Designing a minibinder for a Morchella ricin B lectin domain

Target, a ricin B lectin domain-containing protein from Morchella: MSGGQEGTAHISLGEDNFLTEYTNHAVVGLGTKTEWHVKAYQITDDSPPLFMILMKSDGSTEERCLTLDTNPGESENNIMLEPPETPRPKTSQLWTFEEAIVMKRYPPIMLARIQSVARPWLSAAIGGNVPLPRLYQNIAGTPNEPGSESQRWRVDYMSLD

Starting binder, 63 residues: MKSFAEAFEEILLEVFEEASGSESPLSIALKARRRFERANPGSELTAEDRKAMYRVWDRFVDQ

Here is the predicted structure of the unmutated complex.
């Protein structure tokens, strides 16, 4: 079940492993709570809701968004931070929240897989000892078990639009 | 025996023929993905299946 709402949120694996930026990469676990602007992008009434997921670095007025690296090679499926493509975002800059569970409503906390429109059958996760999110094959399991879910992201809204 | 990629492409063509002339390729592909998932619930796609499906997806969405 697809989910998500437009607003500003912290995004994490578990309660403490926060998604943030390091150079041009998305990373987790550097201690920084980045405020992610979750912006809706609607194509049709029948499609799942699509989102851009954006942030501003300290001292910058430019937003950069989560962008899947689709170039063949060692960096393939890395999640980068790039300015949004104009006049329309690339599919690699559009995301869905899948298997979504609302854990709290006011303000919302959602637990969901984060999937790229460019590669819709994979999910963002952390593998091995590297704190770099990448896309991986979906792993079966319950989305609400605490502490062990590498593919279930907590989206903790600070405000809704 | 029909592969998952062949099944997905058939659904894509069905959705394409149902669509209005103004509907974007991305919108059509997203509808096809949802229809494919409803027809194939809980399917475990192999890496080979996903590669083949990505080729169908990319050819259609990148038009």
């Amino acid at each position: 079940m697809s989910g998500g709402q437009e607003g500003t949120a912290h995004i994490s694996l578990g309660e403490d492993n926060f998604l943030t930026e390091y150079t041009n990469h998305a990373v987790v676990g550097l201690g920084t709570k980045t405020e992610w602007h979750v912006k809706a992008y609607q194509i049709t009434d029948d499609s799942p809701p699509l989102f851009m997921i954006l942030m501003k670095s300290d001292g910058s007025t430019e937003e950069r968004c989560l962008t899947l690296d689709t170039n063949p090679g060692e960096s393939e499926n890395n999640i980068m931070l790039e300015p949004p493509e104009t006049p329309r975002p690339k599919t690699s800059q559009l995301w869905t929240f899948e298997e979504a569970i609302v854990m709290k409503r006011y303000p919302p906390i959602m637990l969901a897989r984060i999937q790229s429109v460019a590669r819709p059958w994979l999910s963002a996760a952390i593998g091995g000892n590297v704190p770099l999110p990448r896309l991986y094959q979906n792993i079966a399991g319950t989305p609400n078990e605490p502490g062990s879910e590498s593919q279930r992201w907590r989206v903790d809204y600070m405000s809704l639009d | 025996m029909k592969s998952f990629a062949e099944a997905f492409e058939e659904i894509l063509l069905e959705v394409f023929e149902e669509a209005s002339g103004s509907e974007s390729p991305l919108s059509i592909a997203l509808k096809a993905r949802r229809r494919f998932e409803r027809a194939n619930p809980g399917s475990e796609l192999t890496a080979e299946d996903r590669k083949a499906m990505y080729r169908v997806w990319d050819r259609f969405v990148d038009q």

The site comprises the target's loop residues I43, T44, T91, V117 through W121 and N138, and strand residues L50, Q115, L122 and Q137. Every structure and verdict on binding here is computed, not measured. Each candidate is compared with the working design, the best so far, which is initially the starting binder.

Q: Binder loop residue E23 has no steady target contact, while R50 in helix 3 rests against the target's L122. What does E23→D + R50→K do?

A: It is predicted to destabilize the complex, and no reliable pose emerges. Both mutations keep their charge but shorten the side chain, so reach may matter, though neither is tested alone.

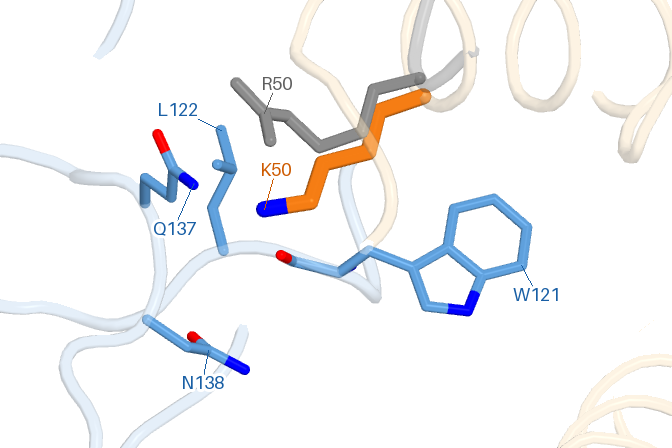
R50→K overlaid on the earlier pose near target W121, L122, Q137 and N138, with the old side chain gray, the new one orange and target residues blue. Throughout, dashed lines are the polar contacts of just the one model drawn; a bond that most other predictions lack is treated as absent in the text.

Q: The binder's F8 in helix 1 lies against target W121, and its R34 in helix 2 against target P48. How does F8→D + R34→K fare?

A: The pair is expected to hurt, and the binder's placement becomes uncertain. Aspartate is a poor substitute for a ring beside tryptophan, but the lysine could also contribute.

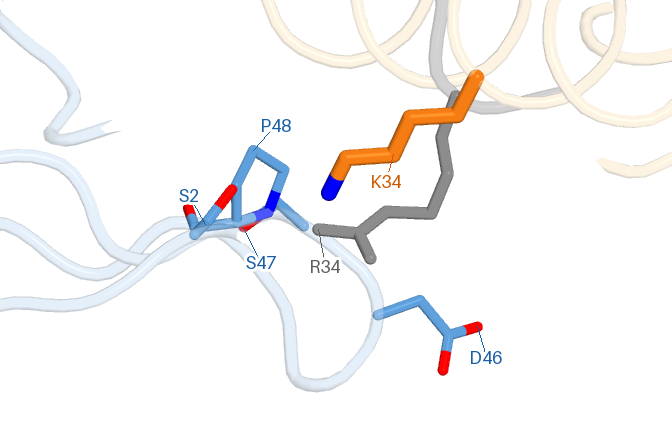
R34→K overlaid on the earlier pose, with target S2, D46, S47 and P48.

Q: Y54 in binder helix 3 leans on target R119 and W121. What follows from Y54→S?

A: The mutation is predicted to be tolerated, with no clear gain, so the working design stays. Serine touches only R119. Binder R50 gains a hydrogen bond to target Q137, while binder K31 and W57 lose packing against target D46 and V117, respectively. The large ring seems dispensable.

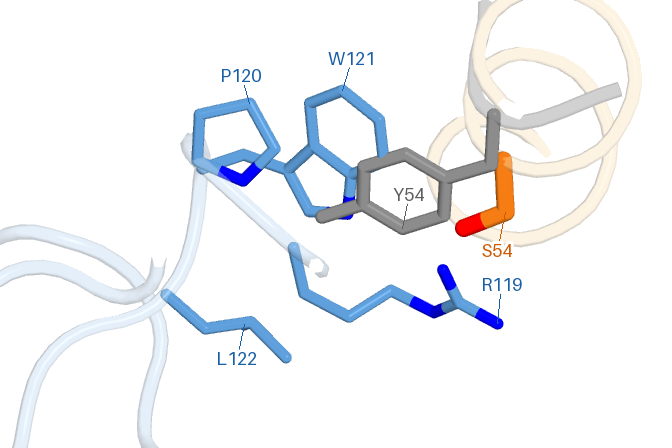
Y54→S with target R119, P120, W121 and L122.

Q: Binder S27 in helix 2 grazes target I43 and T44. Binder W57 in helix 3 hydrogen-bonds to the target's V117 backbone and lies against V117 and P120. What about S27→Q + W57→Y?

A: Little change is predicted, and neither mutation is kept. The pose is too uncertain to interpret the new side chains.

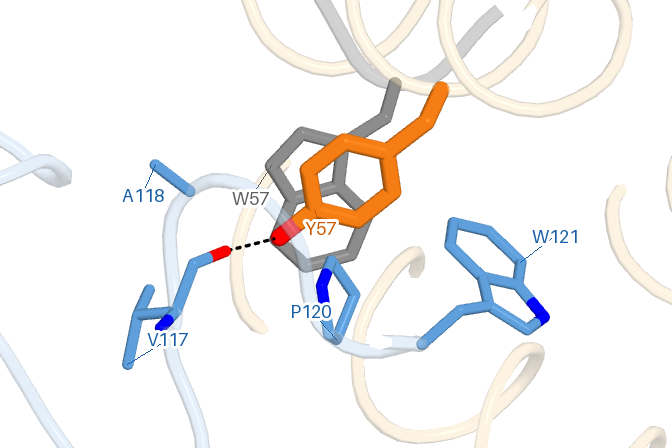
W57→Y with target V117, A118, P120 and W121.

Q: Binder F8 contacts target W121, and L26 in helix 2 nestles against target I43 and T91. What is the effect of F8→L + L26→K?

A: This candidate is predicted to be damaging and has no dependable pose. Losing an aromatic ring or putting a charge on a largely nonpolar patch could each be responsible.

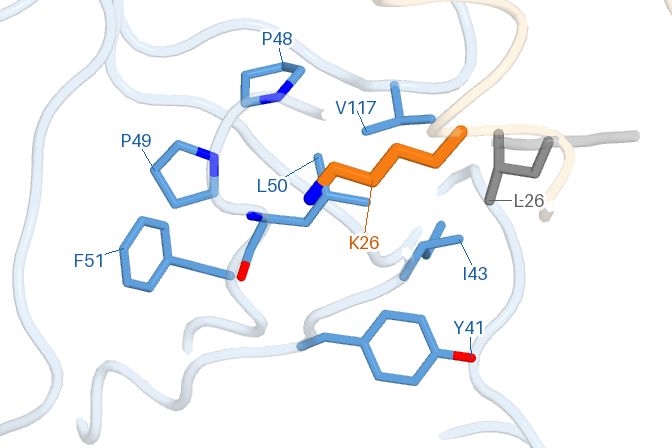
L26→K overlaid on the earlier pose, with target residues including I43, L50 and V117.

Q: R33 in binder helix 2 forms a salt bridge with target E98 and packs against P120 and W121. What does R33→K do?

A: It is predicted to stabilize the complex and enters the working design. Lysine keeps the packing, although this model lacks the salt bridge. Its slimmer tip may fit better beside the two rings, but the contacts alone do not explain the gain.

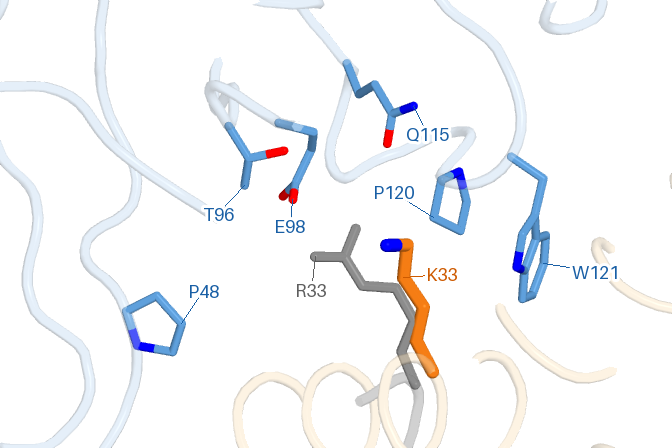
R33→K with target residues including E98, Q115, P120 and W121.

Q: Binder W57 holds the target's V117 backbone by a hydrogen bond and touches V117 and P120. With K33 in place, how does W57→Y fare alone?

A: The prediction is essentially unchanged, and the working design keeps W57. Tyrosine preserves the hydrogen bond and packs against target P120 and W121. Either aromatic residue can apparently supply both a donor and a flat surface.

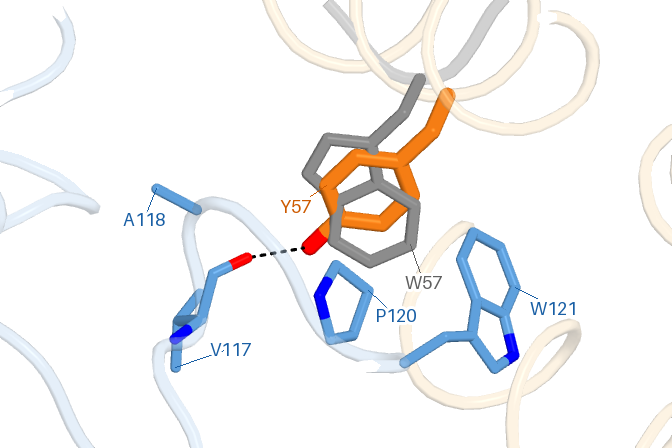
W57→Y with target V117, A118, P120 and W121.

Q: Binder V61, a helical turn beyond W57 and its contacts with target V117 and P120, only brushes target T91. What happens with W57→Y + V61→L?

A: Together they are expected to help, and both are carried forward. Y57 retains the V117 hydrogen bond and P120 packing, while L61 has no steady contact. Binder R34 gains a hydrogen bond to target S2 and a salt bridge to E98, and binder Y54 bonds to the target's P120 backbone. Since W57→Y alone was neutral, leucine seems to make the difference, perhaps indirectly, as it favors helices more than valine does.

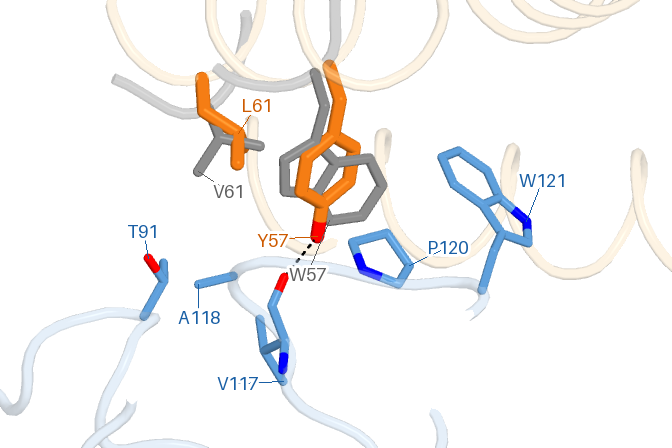
W57→Y + V61→L with target T91, V117, A118, P120 and W121.

Q: Binder F8 sits against target W121, and D58 in helix 3 forms a salt bridge with target R119. What comes of F8→R + D58→N?

A: Severe destabilization is predicted, with no trustworthy pose. The pair replaces a nonpolar ring with a charge and removes R119's acidic partner. Either could be costly.

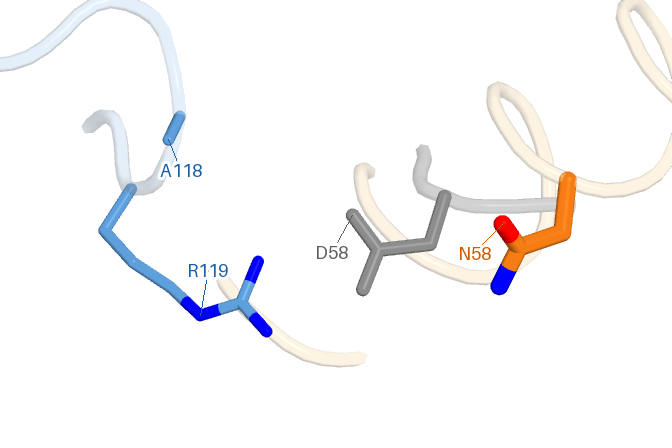
D58→N overlaid on the earlier pose, with target A118 and R119.

Q: Target W121 is packed against by binder F8 and only grazed by F36 in helix 2. How does F8→Y + F36→L compare?

A: It is expected to hurt. Y8 still meets W121, as binder Y57 now does, but L36 makes no steady contact and binder Y54 loses its bond to the target's P120 backbone. The added hydroxyl or the smaller residue at 36 may disturb how the helices pack.

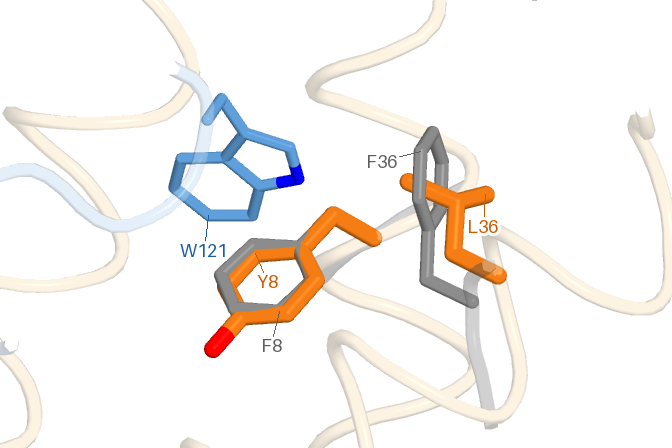
F8→Y + F36→L with target W121.

Q: In the working design, binder K33 bridges to target E98 and lies against P120 and W121, while binder R50 rests on target L122. What does K33→R + R50→Q do?

A: The combination is predicted to be damaging. R33 keeps the packing and bonds to the target's P120 backbone but lacks the salt bridge. Q50 scarcely reaches target L122 and Q137. New hydrogen bonds from binder E37 and Y54 do not make up the difference. This fits the earlier preference for lysine at 33, though Q50 may share the cost.

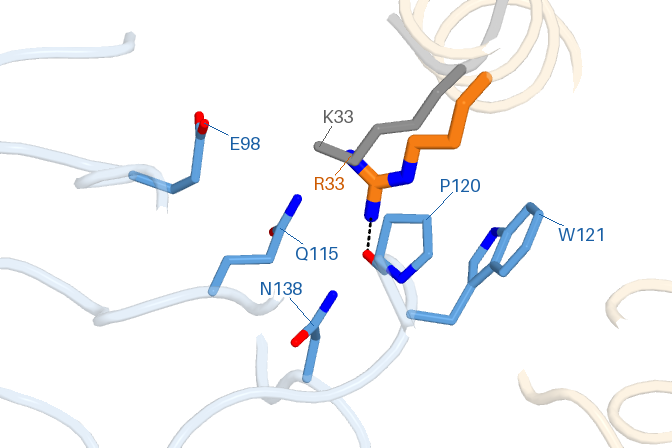
K33→R with target E98, Q115, P120, W121 and N138.

Q: Binder R34 touches target P48, hydrogen-bonds to S2 and pairs with E98, while binder F36 skims target W121. What is expected of R34→E + F36→M?

A: It is expected to hurt badly. E34 retains only a faint contact with P48, and M36 has no steady one. Reversing a charge near the acidic E98 is a plausible cause, although both candidates that replace F36 fare worse, so that ring may matter too.

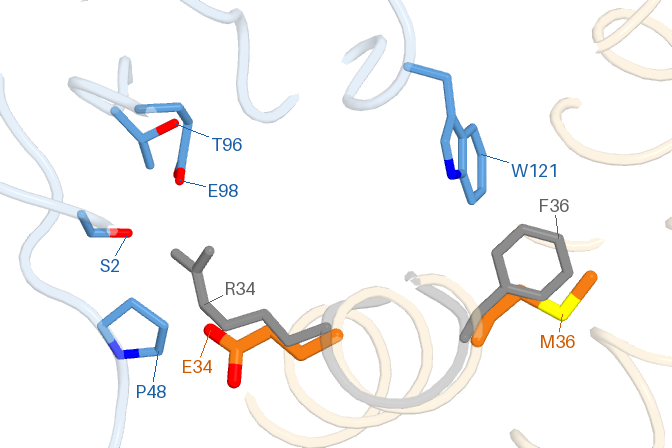
R34→E + F36→M with target S2, P48, T96, E98 and W121.

Q: L45, in the loop before binder helix 3, packs against target W121. What follows from L45→Q?

A: This single mutation is predicted to destabilize the complex greatly. Glutamine makes no steady target contact. Binder L30 gains contact with target V117, but binder R50 and Y54 let go of target L122 and P120, respectively. Leucine probably completes a nonpolar pocket around W121 and supports its neighbors, which a polar amide does poorly.

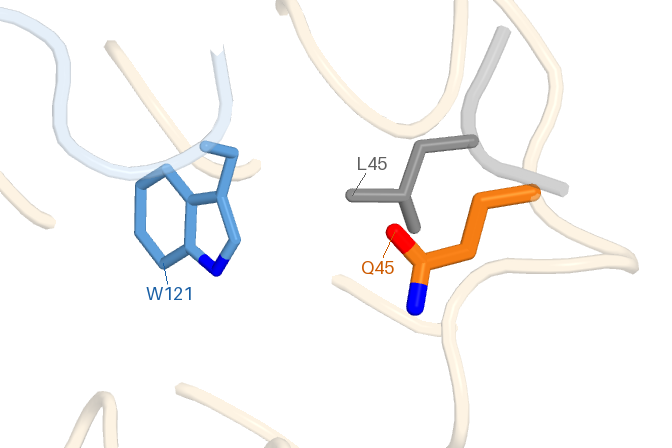
L45→Q with target W121.

Q: Binder loop residue S24 has no steady target contact. Binder Y54 lies along target R119, P120 and W121 and bonds to the P120 backbone. How does S24→P + Y54→S fare?

A: It is predicted to be highly advantageous and becomes the working design. P24 packs against target T44, and S54 touches and hydrogen-bonds to target R119. Binder K33 bonds to the target's P120 backbone, and Y57 gains target A118 and W121, although binder K31 and R34 lose their salt bridges. Proline may stiffen the loop while serine makes room for a closer fit. Y54→S was neutral in the starting binder, which hints at proline, but the background has since changed.

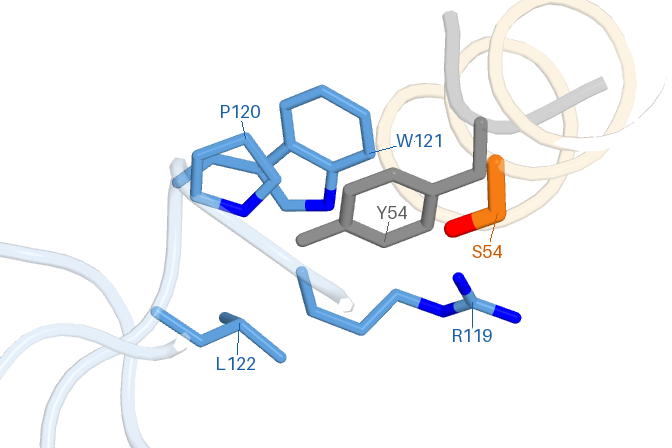
Y54→S with target R119, P120, W121 and L122.

Q: Binder S27 lightly touches target I43 and T44, and binder loop residue T46 has no steady contact. What does S27→L + T46→S do?

A: The predicted effect is neutral, so neither is adopted. L27 packs against target I43 and S47, S46 still makes no steady contact, and the backbone of binder L45 bonds to target Q137. Added contacts need not bring a predicted gain.

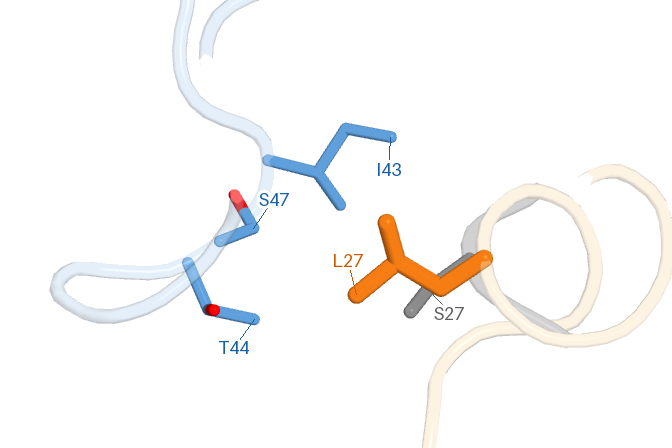
S27→L with target I43, T44 and S47.

Q: L30 in binder helix 2 meets target L50, and binder D58 pairs with target R119. What results from L30→F + D58→N?

A: Heavy damage is predicted, and the pose shifts. F30 touches target L50 and T96, while N58 trades the salt bridge for a bond to the target's A118 backbone. Binder S54 loses target R119, and binder E37 ends up near the like-charged target E98. The bulkier ring may displace the binder. Both candidates containing D58→N fare far worse, which implicates the lost charge without isolating it.

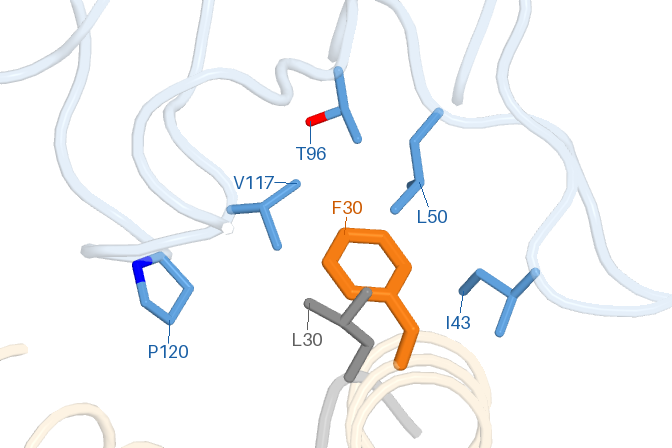
L30→F with target I43, L50, T96, V117 and P120.

The best design carries S24→P + R33→K + Y54→S + W57→Y + V61→L. It is predicted to be far more favorable than the start, with a confidently modelled interface.

Final sequence: MKSFAEAFEEILLEVFEEASGSEPPLSIALKAKRRFERANPGSELTAEDRKAMSRVYDRFLDQ

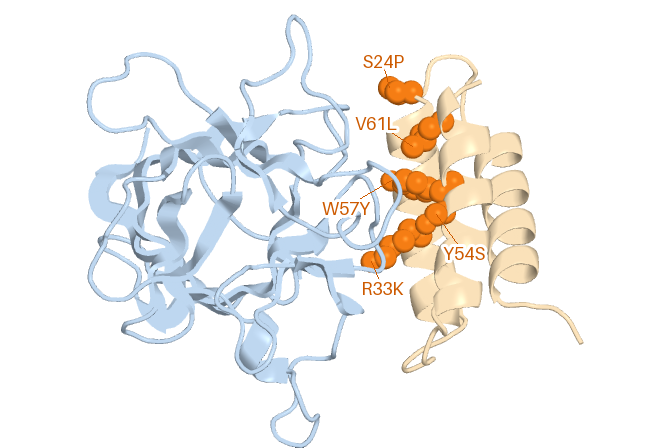
The final complex, with the target pale blue, the binder pale orange and side chains that differ from the start as orange spheres.

The predictions favor surrounding target W121 with nonpolar surface from binder F8, M53 and the stems of K33 and R50. They also favor leucine at binder position 45, even though it is not a steady contact in the final model. Lysine is preferred at 33, where it bonds to target Q115 and the P120 backbone, and an aromatic hydrogen-bond donor suits 57, facing the target's V117 backbone. Target R119 is served by acidic D58, with small, polar S54 alongside. Binder P24, L26 and L30 cover the patch around target T44, I43 and L50, and L61 seems to help indirectly.

The clearest thing to avoid is polar glutamine at binder position 45. On evidence from paired mutations only, the predictions also discourage replacing F8 or F36, shortening R50, neutralizing D58, enlarging L30, and placing a charge at 26 or an acid at 34.